# Learning from replacements in a nanobody

The target is a eukaryotic stress-response A/B barrel domain-containing protein.

Target sequence: MAIRHVVMFQFVETATATQRQAVRDGLRALKARIPEIKAIQCNHDAGLQPTGNFDFCATVDFESINDYKVYQTHADHQQLIAEAIKPILKARAAVQFELE

Starting nanobody, numbered sequentially along its chain: QVQLQESGGGLVQAGGSLRLSCAASGHISRIIAMGWFRQAPGKEREFVGAILWSIGLKSYADSVKDRFTISRDNAKNTVYLEMNNLKPEDTAVYYCAALDDDPDDDYYDNEYSYWGQGTQVTVSS

The predicted pose of the binder on its target:
């Protein structure tokens, strides 16, 4: 059962451009390290609304629930969360749903 | 448009050490990560280690993480791989690789964008 994980982040106002970019770059670099990632796309909000949007979105596809769980607990993913994401994270929203 | 030049390979006895270097040149402003892969004869290329360029976050394959250290020199656009306590199973061609910030390629591709020519590391028993 194929799974799509969608996550959005709001960053704290004090987050620098370098810190925000490290989240995008770090997530994209995980693809080469975590073969269970079938596809990943992520970017900063395009700024099309003046207020109310989250700052960042990532979409990650997996072939199975088990592959999603391997990603969830993978050491490189957890390190990125601890060192790049959590230090600037204000809010998080996520959903995982079945692809078919 | 990015050139990667490896150096430092060679023959070493088991338990020994080597230091590989990889210098990047050309259009390097969009490089987001650099790292090392290796390929032994008859085997698939495997990840060794990488460093995220923006914040220096390091990642290693489980088989090497207590023995190998990746580092960078931002002024020289160079990444290093210090390999310690080398074993015969570390024998391979080692490739430097760089991941660029090309959104069109990242969604469906798990390969790094640019590759060096490779340097041979041979560990004798």
């Amino acid at each position: 059962m194929a799974i799509r994980h969608v996550v959005m982040f709001q960053f704290v106002e004090t987050a620098t451009a370098t810190q925000r970019q490290a989240v995008r770059d770090g997530l994209r670099a995980l693809k080469a390290r975590i073969p269970e990632i079938k596809a990943i796309q992520c970017n900063h909000d395009a700024g099309l609304q003046p207020t109310g949007n989250f700052d960042f979105c990532a979409t990650v596809d997996f072939e199975s629930i088990n592959d999603y769980k391997v990603y969830q607990t993978h050491a490189d993913h957890q390190q990125l969360i601890a060192e790049a994401i959590k230090p600037i994270l204000k809010a998080r929203a996520a959903v995982q749903f079945e692809l078919e | 448009q990015v050139q990667l030049q490896e150096s430092g390979g060679g023959l070493v006895q088991a338990g020994g050490s080597l230091r590989l270097s990889c210098a990047a040149s050309g259009h390097i402003s969009r490089i987001i990560a650099m790292g090392w892969f290796r390929q032994a004869p008859g085997k698939e290329r495997e990840f060794v280690g990488a460093i995220l360029w923006s914040i220096g976050l390091k990642s290693y394959a489980d088989s090497v993480k207590d023995r190998f250290t990746i580092s960078r020199d931002n002024a020289k656009n160079t990444v290093y791989l210090e390999m310690n306590n080398l074993k015969p199973e570390d024998t391979a061609v080692y490739y430097c690789a760089a991941l660029d910030d090309d959104p069109d390629d990242d969604y469906y591709d798990n390969e790094y964008s640019y590759w060096g020519q490779g340097t041979q590391v041979t560990v004798s028993s």

Every structure and binding effect described here is a computer prediction, not a measurement.

## Ser59 to Val, Asp101 to Glu

In the nanobody's binding loops (CDRs), Ser59 of CDR2 hydrogen-bonds to target Arg33 and Asp76, while Asp101 of CDR3 forms salt bridges with target Arg24 and Arg28. What happens with valine and glutamate in their places?

Result: The variant scores far below the parent sequence, here the starting nanobody, and cannot be placed reliably on the target. Valine lacks serine's hydroxyl and glutamate holds its charge farther out, so either could disrupt the polar pairing.

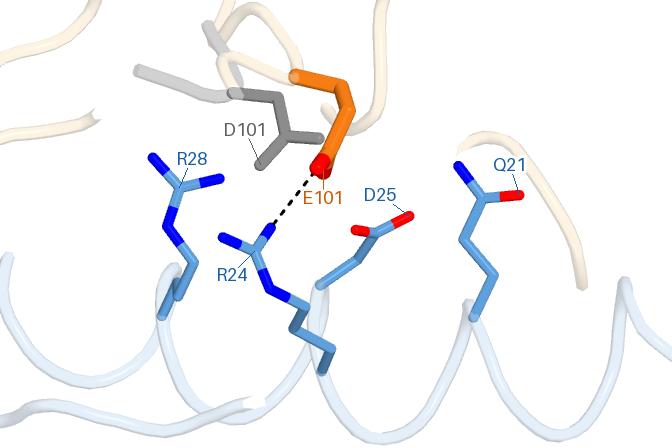
Asp101 to Glu near target Gln21, Arg24, Asp25 and Arg28, with the old side chain gray, the new one orange and target residues blue. Each close-up shows one of several predicted models, with close polar atoms joined by dashes; some don't hold up in repeat predictions, and the text doesn't count them.

## Ser54 to Thr, Lys58 to Thr, Tyr108 to Ser

In CDR2, Ser54 rests against target Ala22 and Lys58 grazes target Gln79, while CDR3's Tyr108 brushes target Lys31. How do two threonines and a serine fare?

Result: This variant outperforms the parent sequence in silico and replaces it. Thr54, with its added methyl group, also reaches target Gln21, and Thr58 stays peripheral. Ser108 meets target Ala39 and makes a backbone hydrogen bond with target Lys31. Together these gains may outweigh hydrogen bonds lost elsewhere, to target Arg28 and Arg33.

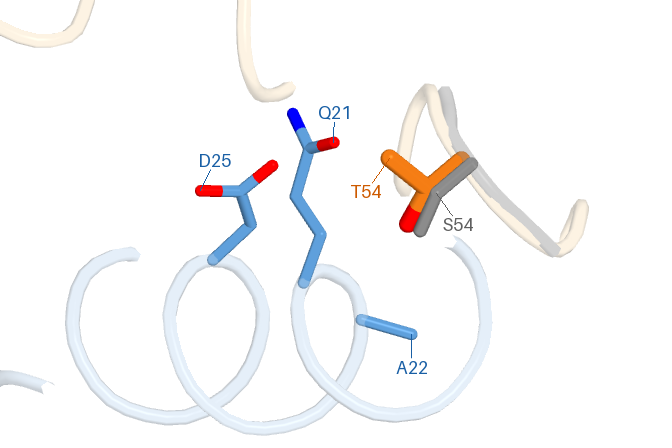
Ser54 to Thr beside target Gln21, Ala22 and Asp25.

## Leu57 to Val, Leu99 to Tyr, Asp101 to Tyr

CDR2's Leu57 lies against target Gln79, Leu80 and Glu83. In CDR3, Leu99 covers target Ala29, and Asp101 pairs with target Arg24 and Arg28. What follows from shortening the first and making the others tyrosines?

Result: The combination is predicted to be very harmful, leaving no dependable binding pose. Lost charge pairing, reduced packing and crowding by the rings are all plausible causes.

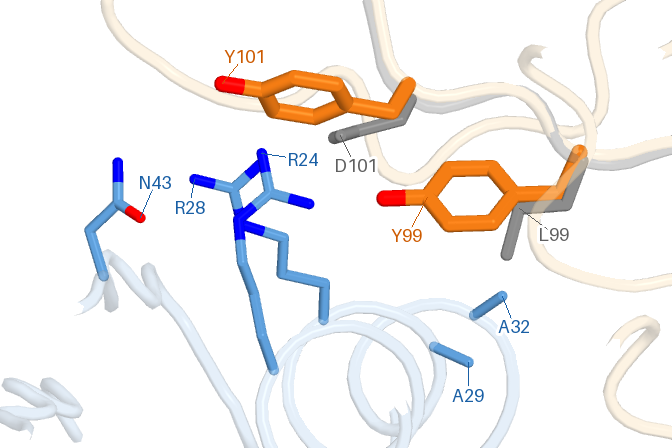
Leu99 to Tyr and Asp101 to Tyr, laid onto the parent's pose near target Arg24, Arg28, Ala29 and Ala32.

## Tyr107 to Glu

CDR3's Tyr107 leans on target Gln41 and shares a backbone-to-backbone hydrogen bond with target Ile40, both in a strand. What does an acidic side chain do here?

Result: The replacement is predicted to be harmless but no help, so the parent sequence stays. Glu107 only skims target Lys31, suggesting that the strand contacts are dispensable.

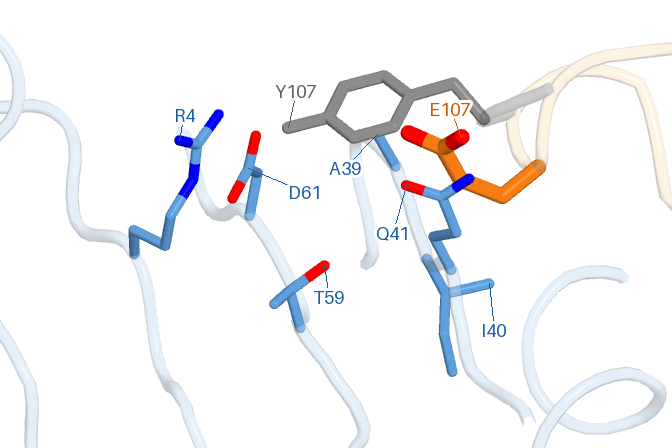
Tyr107 to Glu, shown with target Ala39, Ile40 and Gln41.

## Tyr107 to Trp

What if Tyr107, lying along target Ile40 and Gln41, becomes the larger aromatic tryptophan?

Result: The variant underperforms badly in silico, and its position on the target is uncertain. Since glutamate is tolerated, the likely problem is fitting the bulky double ring.

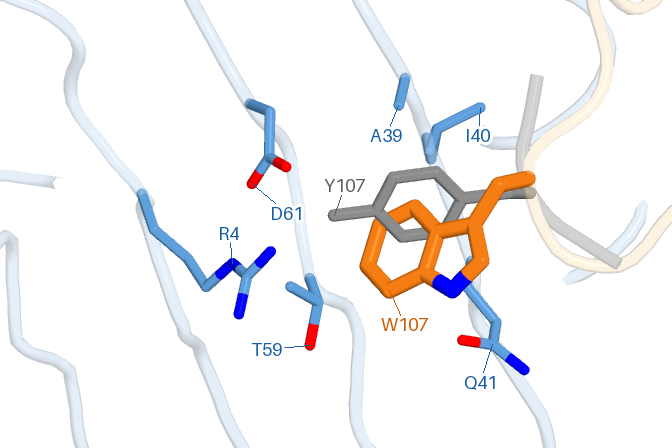
Tyr107 to Trp, shown with target Ala39, Ile40 and Gln41.

## Leu99 to Phe

Leu99 touches Ala29 on a target helix. How does a broader hydrophobic side chain, phenylalanine, compare?

Result: It scores below the parent sequence, although Phe99 spreads across target Arg28, Ala29 and Ala32. The contacts alone do not explain this; perhaps a rigid ring fits the helix less comfortably than a branched aliphatic chain.

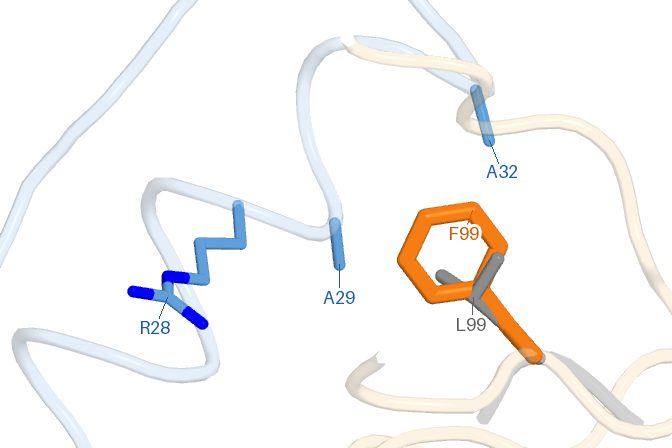
Leu99 to Phe beside target Arg28, Ala29 and Ala32.

## Tyr107 to Pro

Tyr107 meets target Gln41 and bonds through its backbone to target Ile40. What happens with proline, which constrains that backbone?

Result: The variant scores about level with the parent sequence, which is retained. Pro107 keeps the hydrogen bond but loses the contact with target Gln41, again implying that the tyrosine ring adds little.

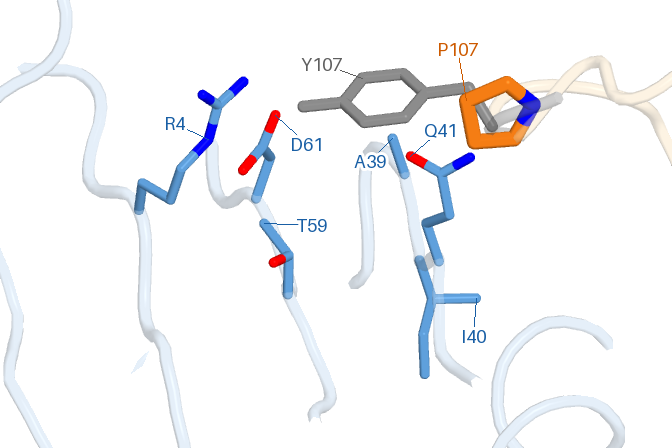
Tyr107 to Pro, shown with target Ala39, Ile40 and Gln41.

## Thr54 to Tyr, Asp101 to Asn, Asp106 to Lys

Thr54 sits against target Gln21 and Ala22, Asp101 pairs with target Arg24 and Arg28, and CDR3's Asp106 grazes target Gln41. What comes of tyrosine, asparagine and lysine, respectively?

Result: The variant scores far below the parent sequence, with no trustworthy pose. Removing two acids and adding a base probably suits the target's arginines poorly, though Tyr54 could also crowd the helix.

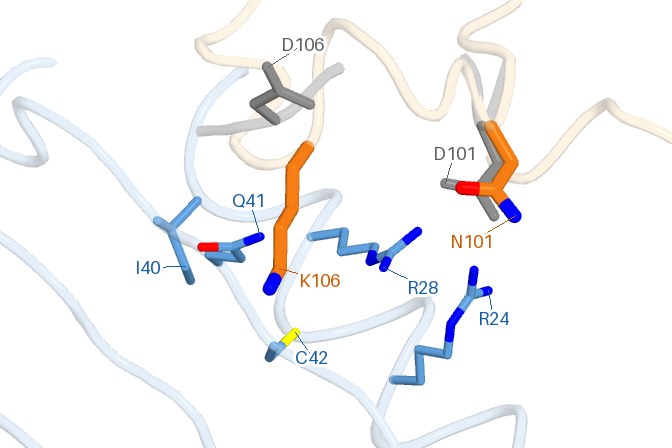
Asp101 to Asn and Asp106 to Lys, laid onto the parent's pose near target Arg24, Arg28 and Gln41.

## Ala33 to Glu

The nanobody's Ala33, in CDR1, has no consistent contact with the target. Does a longer, negatively charged glutamate change anything?

Result: The replacement is predicted to be helpful and joins the parent sequence. Glu33 rests on target Ala29 and forms a salt bridge with target Arg33, probably supplying a charge partner where alanine offers none. Among other shifts, nanobody Ser59 switches its hydrogen bond from target Asp76 to target Arg33.

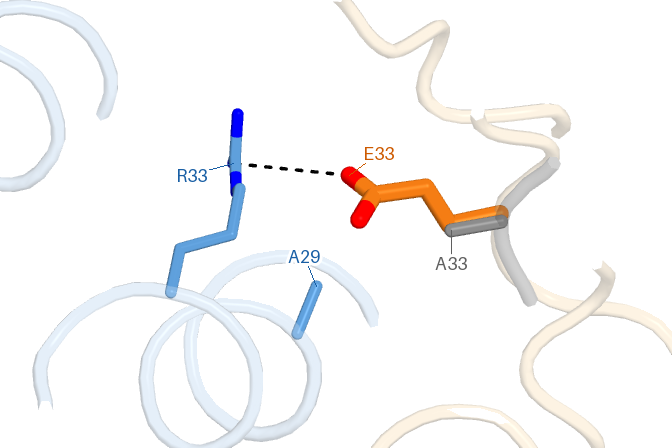
Ala33 to Glu beside target Ala29 and Arg33.

## Leu57 to Tyr, Tyr107 to Gly, Glu111 to Phe

Leu57 nestles against target Gln79, Leu80 and Glu83. In CDR3, Tyr107 now touches target Ala39 and Glu111 touches target Ala32. How do tyrosine, glycine and phenylalanine fare in their places?

Result: Together they are predicted to be very harmful, and no clear binding arrangement emerges. The new rings may crowd the target's helices, or glycine may loosen CDR3.

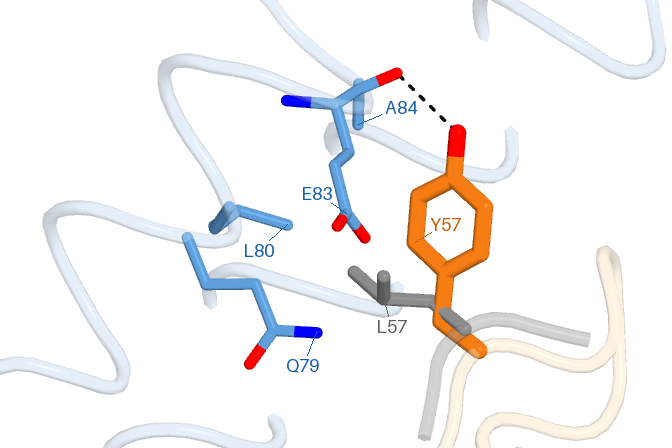
Leu57 to Tyr, shown with target Gln79, Leu80, Glu83 and Ala84.

## Glu33 to Pro, Leu99 to Asn

Nanobody Glu33 and Leu99 both touch target Ala29, and Glu33 pairs with target Arg33. What if they become proline and asparagine?

Result: In silico, the variant greatly underperforms the parent sequence and lacks a reliable pose. Proline cannot form the salt bridge, and asparagine brings a polar amide to a nonpolar contact; either may be responsible.

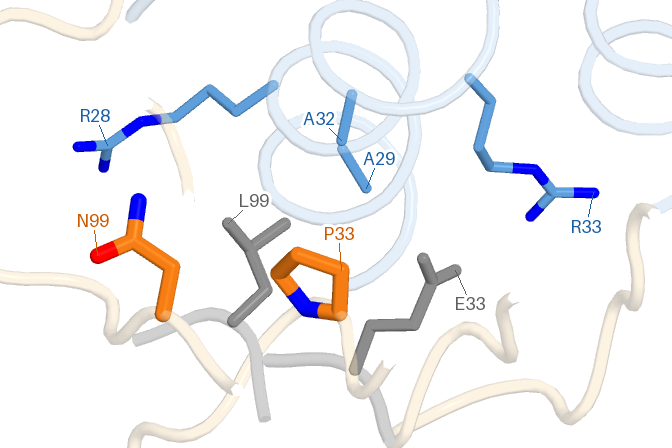
Glu33 to Pro and Leu99 to Asn, shown with target Arg28, Ala29, Ala32 and Arg33.

## Asp102 to Asn

CDR3's Asp102 has a backbone hydrogen bond with target Arg28. Does swapping it for neutral asparagine matter?

Result: The two sequences score about the same, and the parent sequence stays. Asn102 preserves the bond, which apparently does not need the side chain's charge.

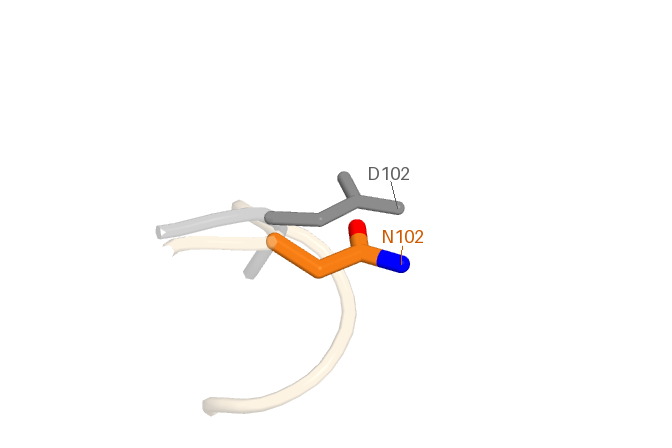
Asp102 to Asn, with no target residue near enough to draw.

## Leu99 to Phe, Ser108 to Phe

Leu99 rests on target Ala29, while Ser108 now only brushes target Lys31. What does phenylalanine at both positions do?

Result: The pair scores far below the parent sequence. Phe99 adds contact with target Ala32, but Phe108 remains marginal. Phe99 is unfavorable alone in an earlier parent sequence, so it probably contributes, and a largely unused ring at 108 may add to the cost.

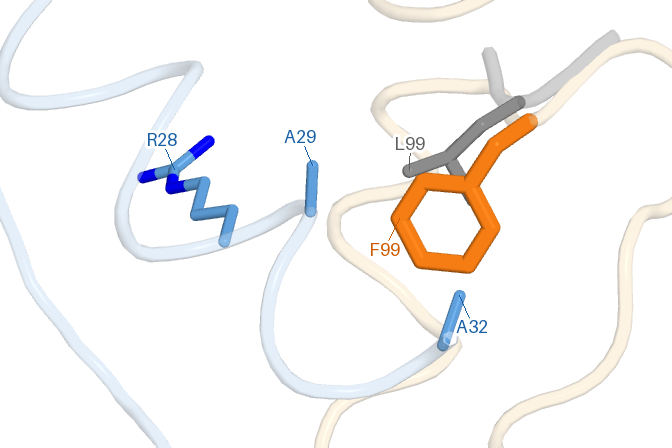
Leu99 to Phe, shown with target Arg28, Ala29 and Ala32.

## Leu99 to Ile, Asn110 to Val

Leu99 contacts target Ala29, whereas CDR3's Asn110 currently has no stable partner on the target. How do isoleucine and valine, both branched close to the backbone, compare?

Result: The variant scores above the parent sequence and takes its place. Ile99 spans target Ala29 and Ala32, Val110 lies against target Arg28 and Lys31, and nanobody Asp106 gains a salt bridge with target Arg24. Compact hydrophobic groups plausibly suit the alanines and the hydrocarbon stems of arginine and lysine, though neither replacement is tested alone.

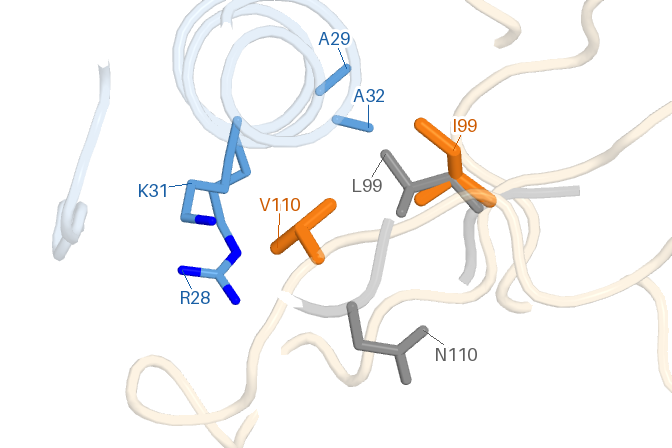
Leu99 to Ile and Asn110 to Val beside target Arg28, Ala29, Lys31 and Ala32.

## Ile32 to Phe

CDR1's Ile32 sits against target Asp25 and Ala29. What happens when phenylalanine takes its place?

Result: The replacement is predicted to be very harmful. Phe32 also reaches target Arg28, but nanobody Asp101 loses its salt bridge with target Arg24, and nanobody Glu33 leaves target Ala29. The ring seems to win its contact by displacing more useful ones.

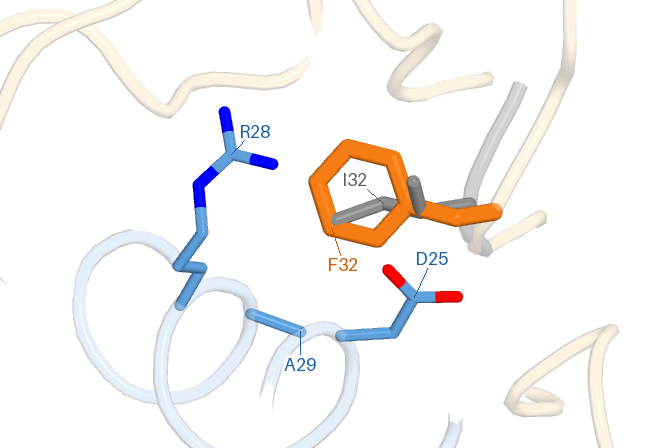
Ile32 to Phe beside target Asp25, Arg28 and Ala29.

## Tyr107 to Lys

Tyr107 now leans on target Gln41. How does a flexible, positively charged lysine fare?

Result: Lysine is predicted to be harmless, with no real gain, and is not kept. Lys107 only grazes target Gln41, and nanobody Asp106 loses its salt bridge with target Arg24, so neither interaction appears essential.

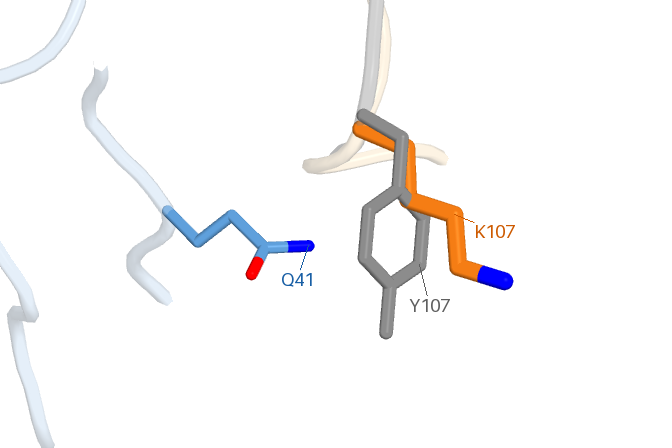
Tyr107 to Lys beside target Gln41.

## Ile32 to Val, Asp106 to Pro

Ile32 touches target Asp25 and Ala29. Asp106 pairs with target Arg24, meets target Gln41 and has a backbone hydrogen bond with target Arg28. What do valine and proline change?

Result: The variant underperforms heavily in silico. Val32 no longer reaches target Ala29, Pro106 keeps only the backbone bond, and nanobody Glu33 and Asp101 lose packing. Thinner coverage of the helix or a stiffened CDR3 could explain the drop.

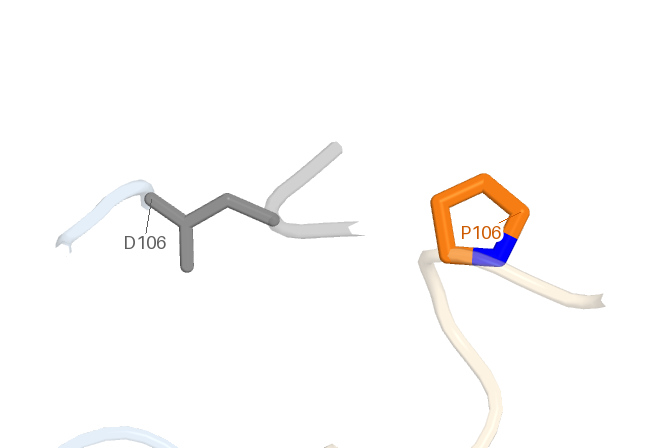
Asp106 to Pro, with the parent laid onto the variant's pose and no target residue near enough to draw.

## Thr54 to Pro, Ser108 to Leu

Thr54 rests on target Ala22, and Ser108 now makes a backbone hydrogen bond with target Arg28. What if these small polar residues become proline and leucine?

Result: The variant scores below the parent sequence and is set aside. Pro54 adds contact with target Asp25 and Leu108 keeps the backbone bond, so the contacts do not explain the decline.

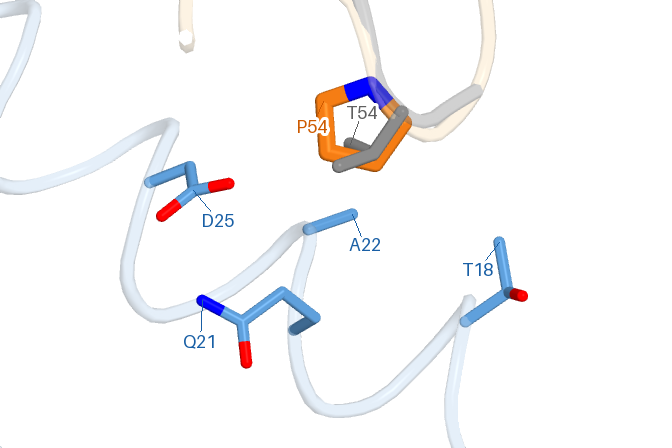
Thr54 to Pro beside target Thr18, Gln21, Ala22 and Asp25.

## What this target wants from a binder

The best design overall carries Ala33 to Glu, Ser54 to Thr, Lys58 to Thr, Leu99 to Ile, Tyr108 to Ser and Asn110 to Val. It far outperforms the starting nanobody in silico, and its interface is predicted with confidence.

Final sequence: QVQLQESGGGLVQAGGSLRLSCAASGHISRIIEMGWFRQAPGKEREFVGAILWTIGLTSYADSVKDRFTISRDNAKNTVYLEMNNLKPEDTAVYYCAAIDDDPDDDYSDVEYSYWGQGTQVTVSS

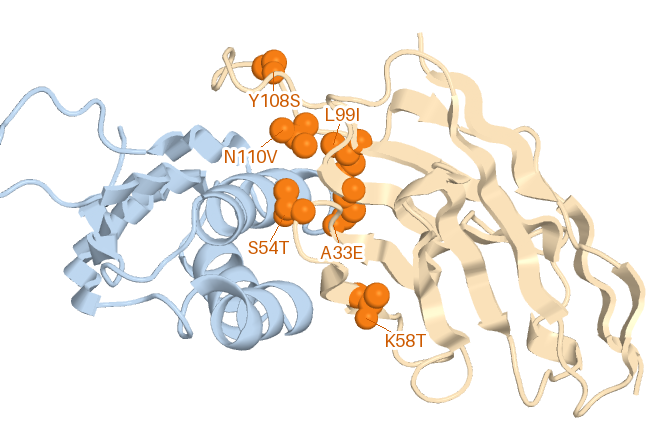
The final complex, with the target pale blue, the nanobody pale orange and side chains that differ from the start as orange spheres.

The predictions favor acidic side chains facing the target's basic residues: Glu33 opposite target Arg33, and Asp101 opposite target Arg24 and Arg28. The evidence is cleanest for Glu33, which is introduced alone. Every variant that replaces Asp101 scores far lower, but each also carries other replacements. Nanobody Asp106 and Asp109 add salt bridges with target Arg24 and Lys31, respectively.

They also favor compact aliphatic side chains, with Ile32, Ile99 and Val110 covering the target helix from Asp25 to Ala32. In CDR2, the preferred design has Thr54 against target Ala22, Leu57 against the helix around target Leu80, and Ser59 hydrogen-bonded to target Arg33.

The predictions argue against phenylalanine at nanobody positions 32 and 99, even though it touches more of the target, and against tryptophan at 107. There is more freedom at nanobody position 102, which accepts asparagine, and for smaller side chains at 107, where glutamate, proline and lysine each score about as well as tyrosine.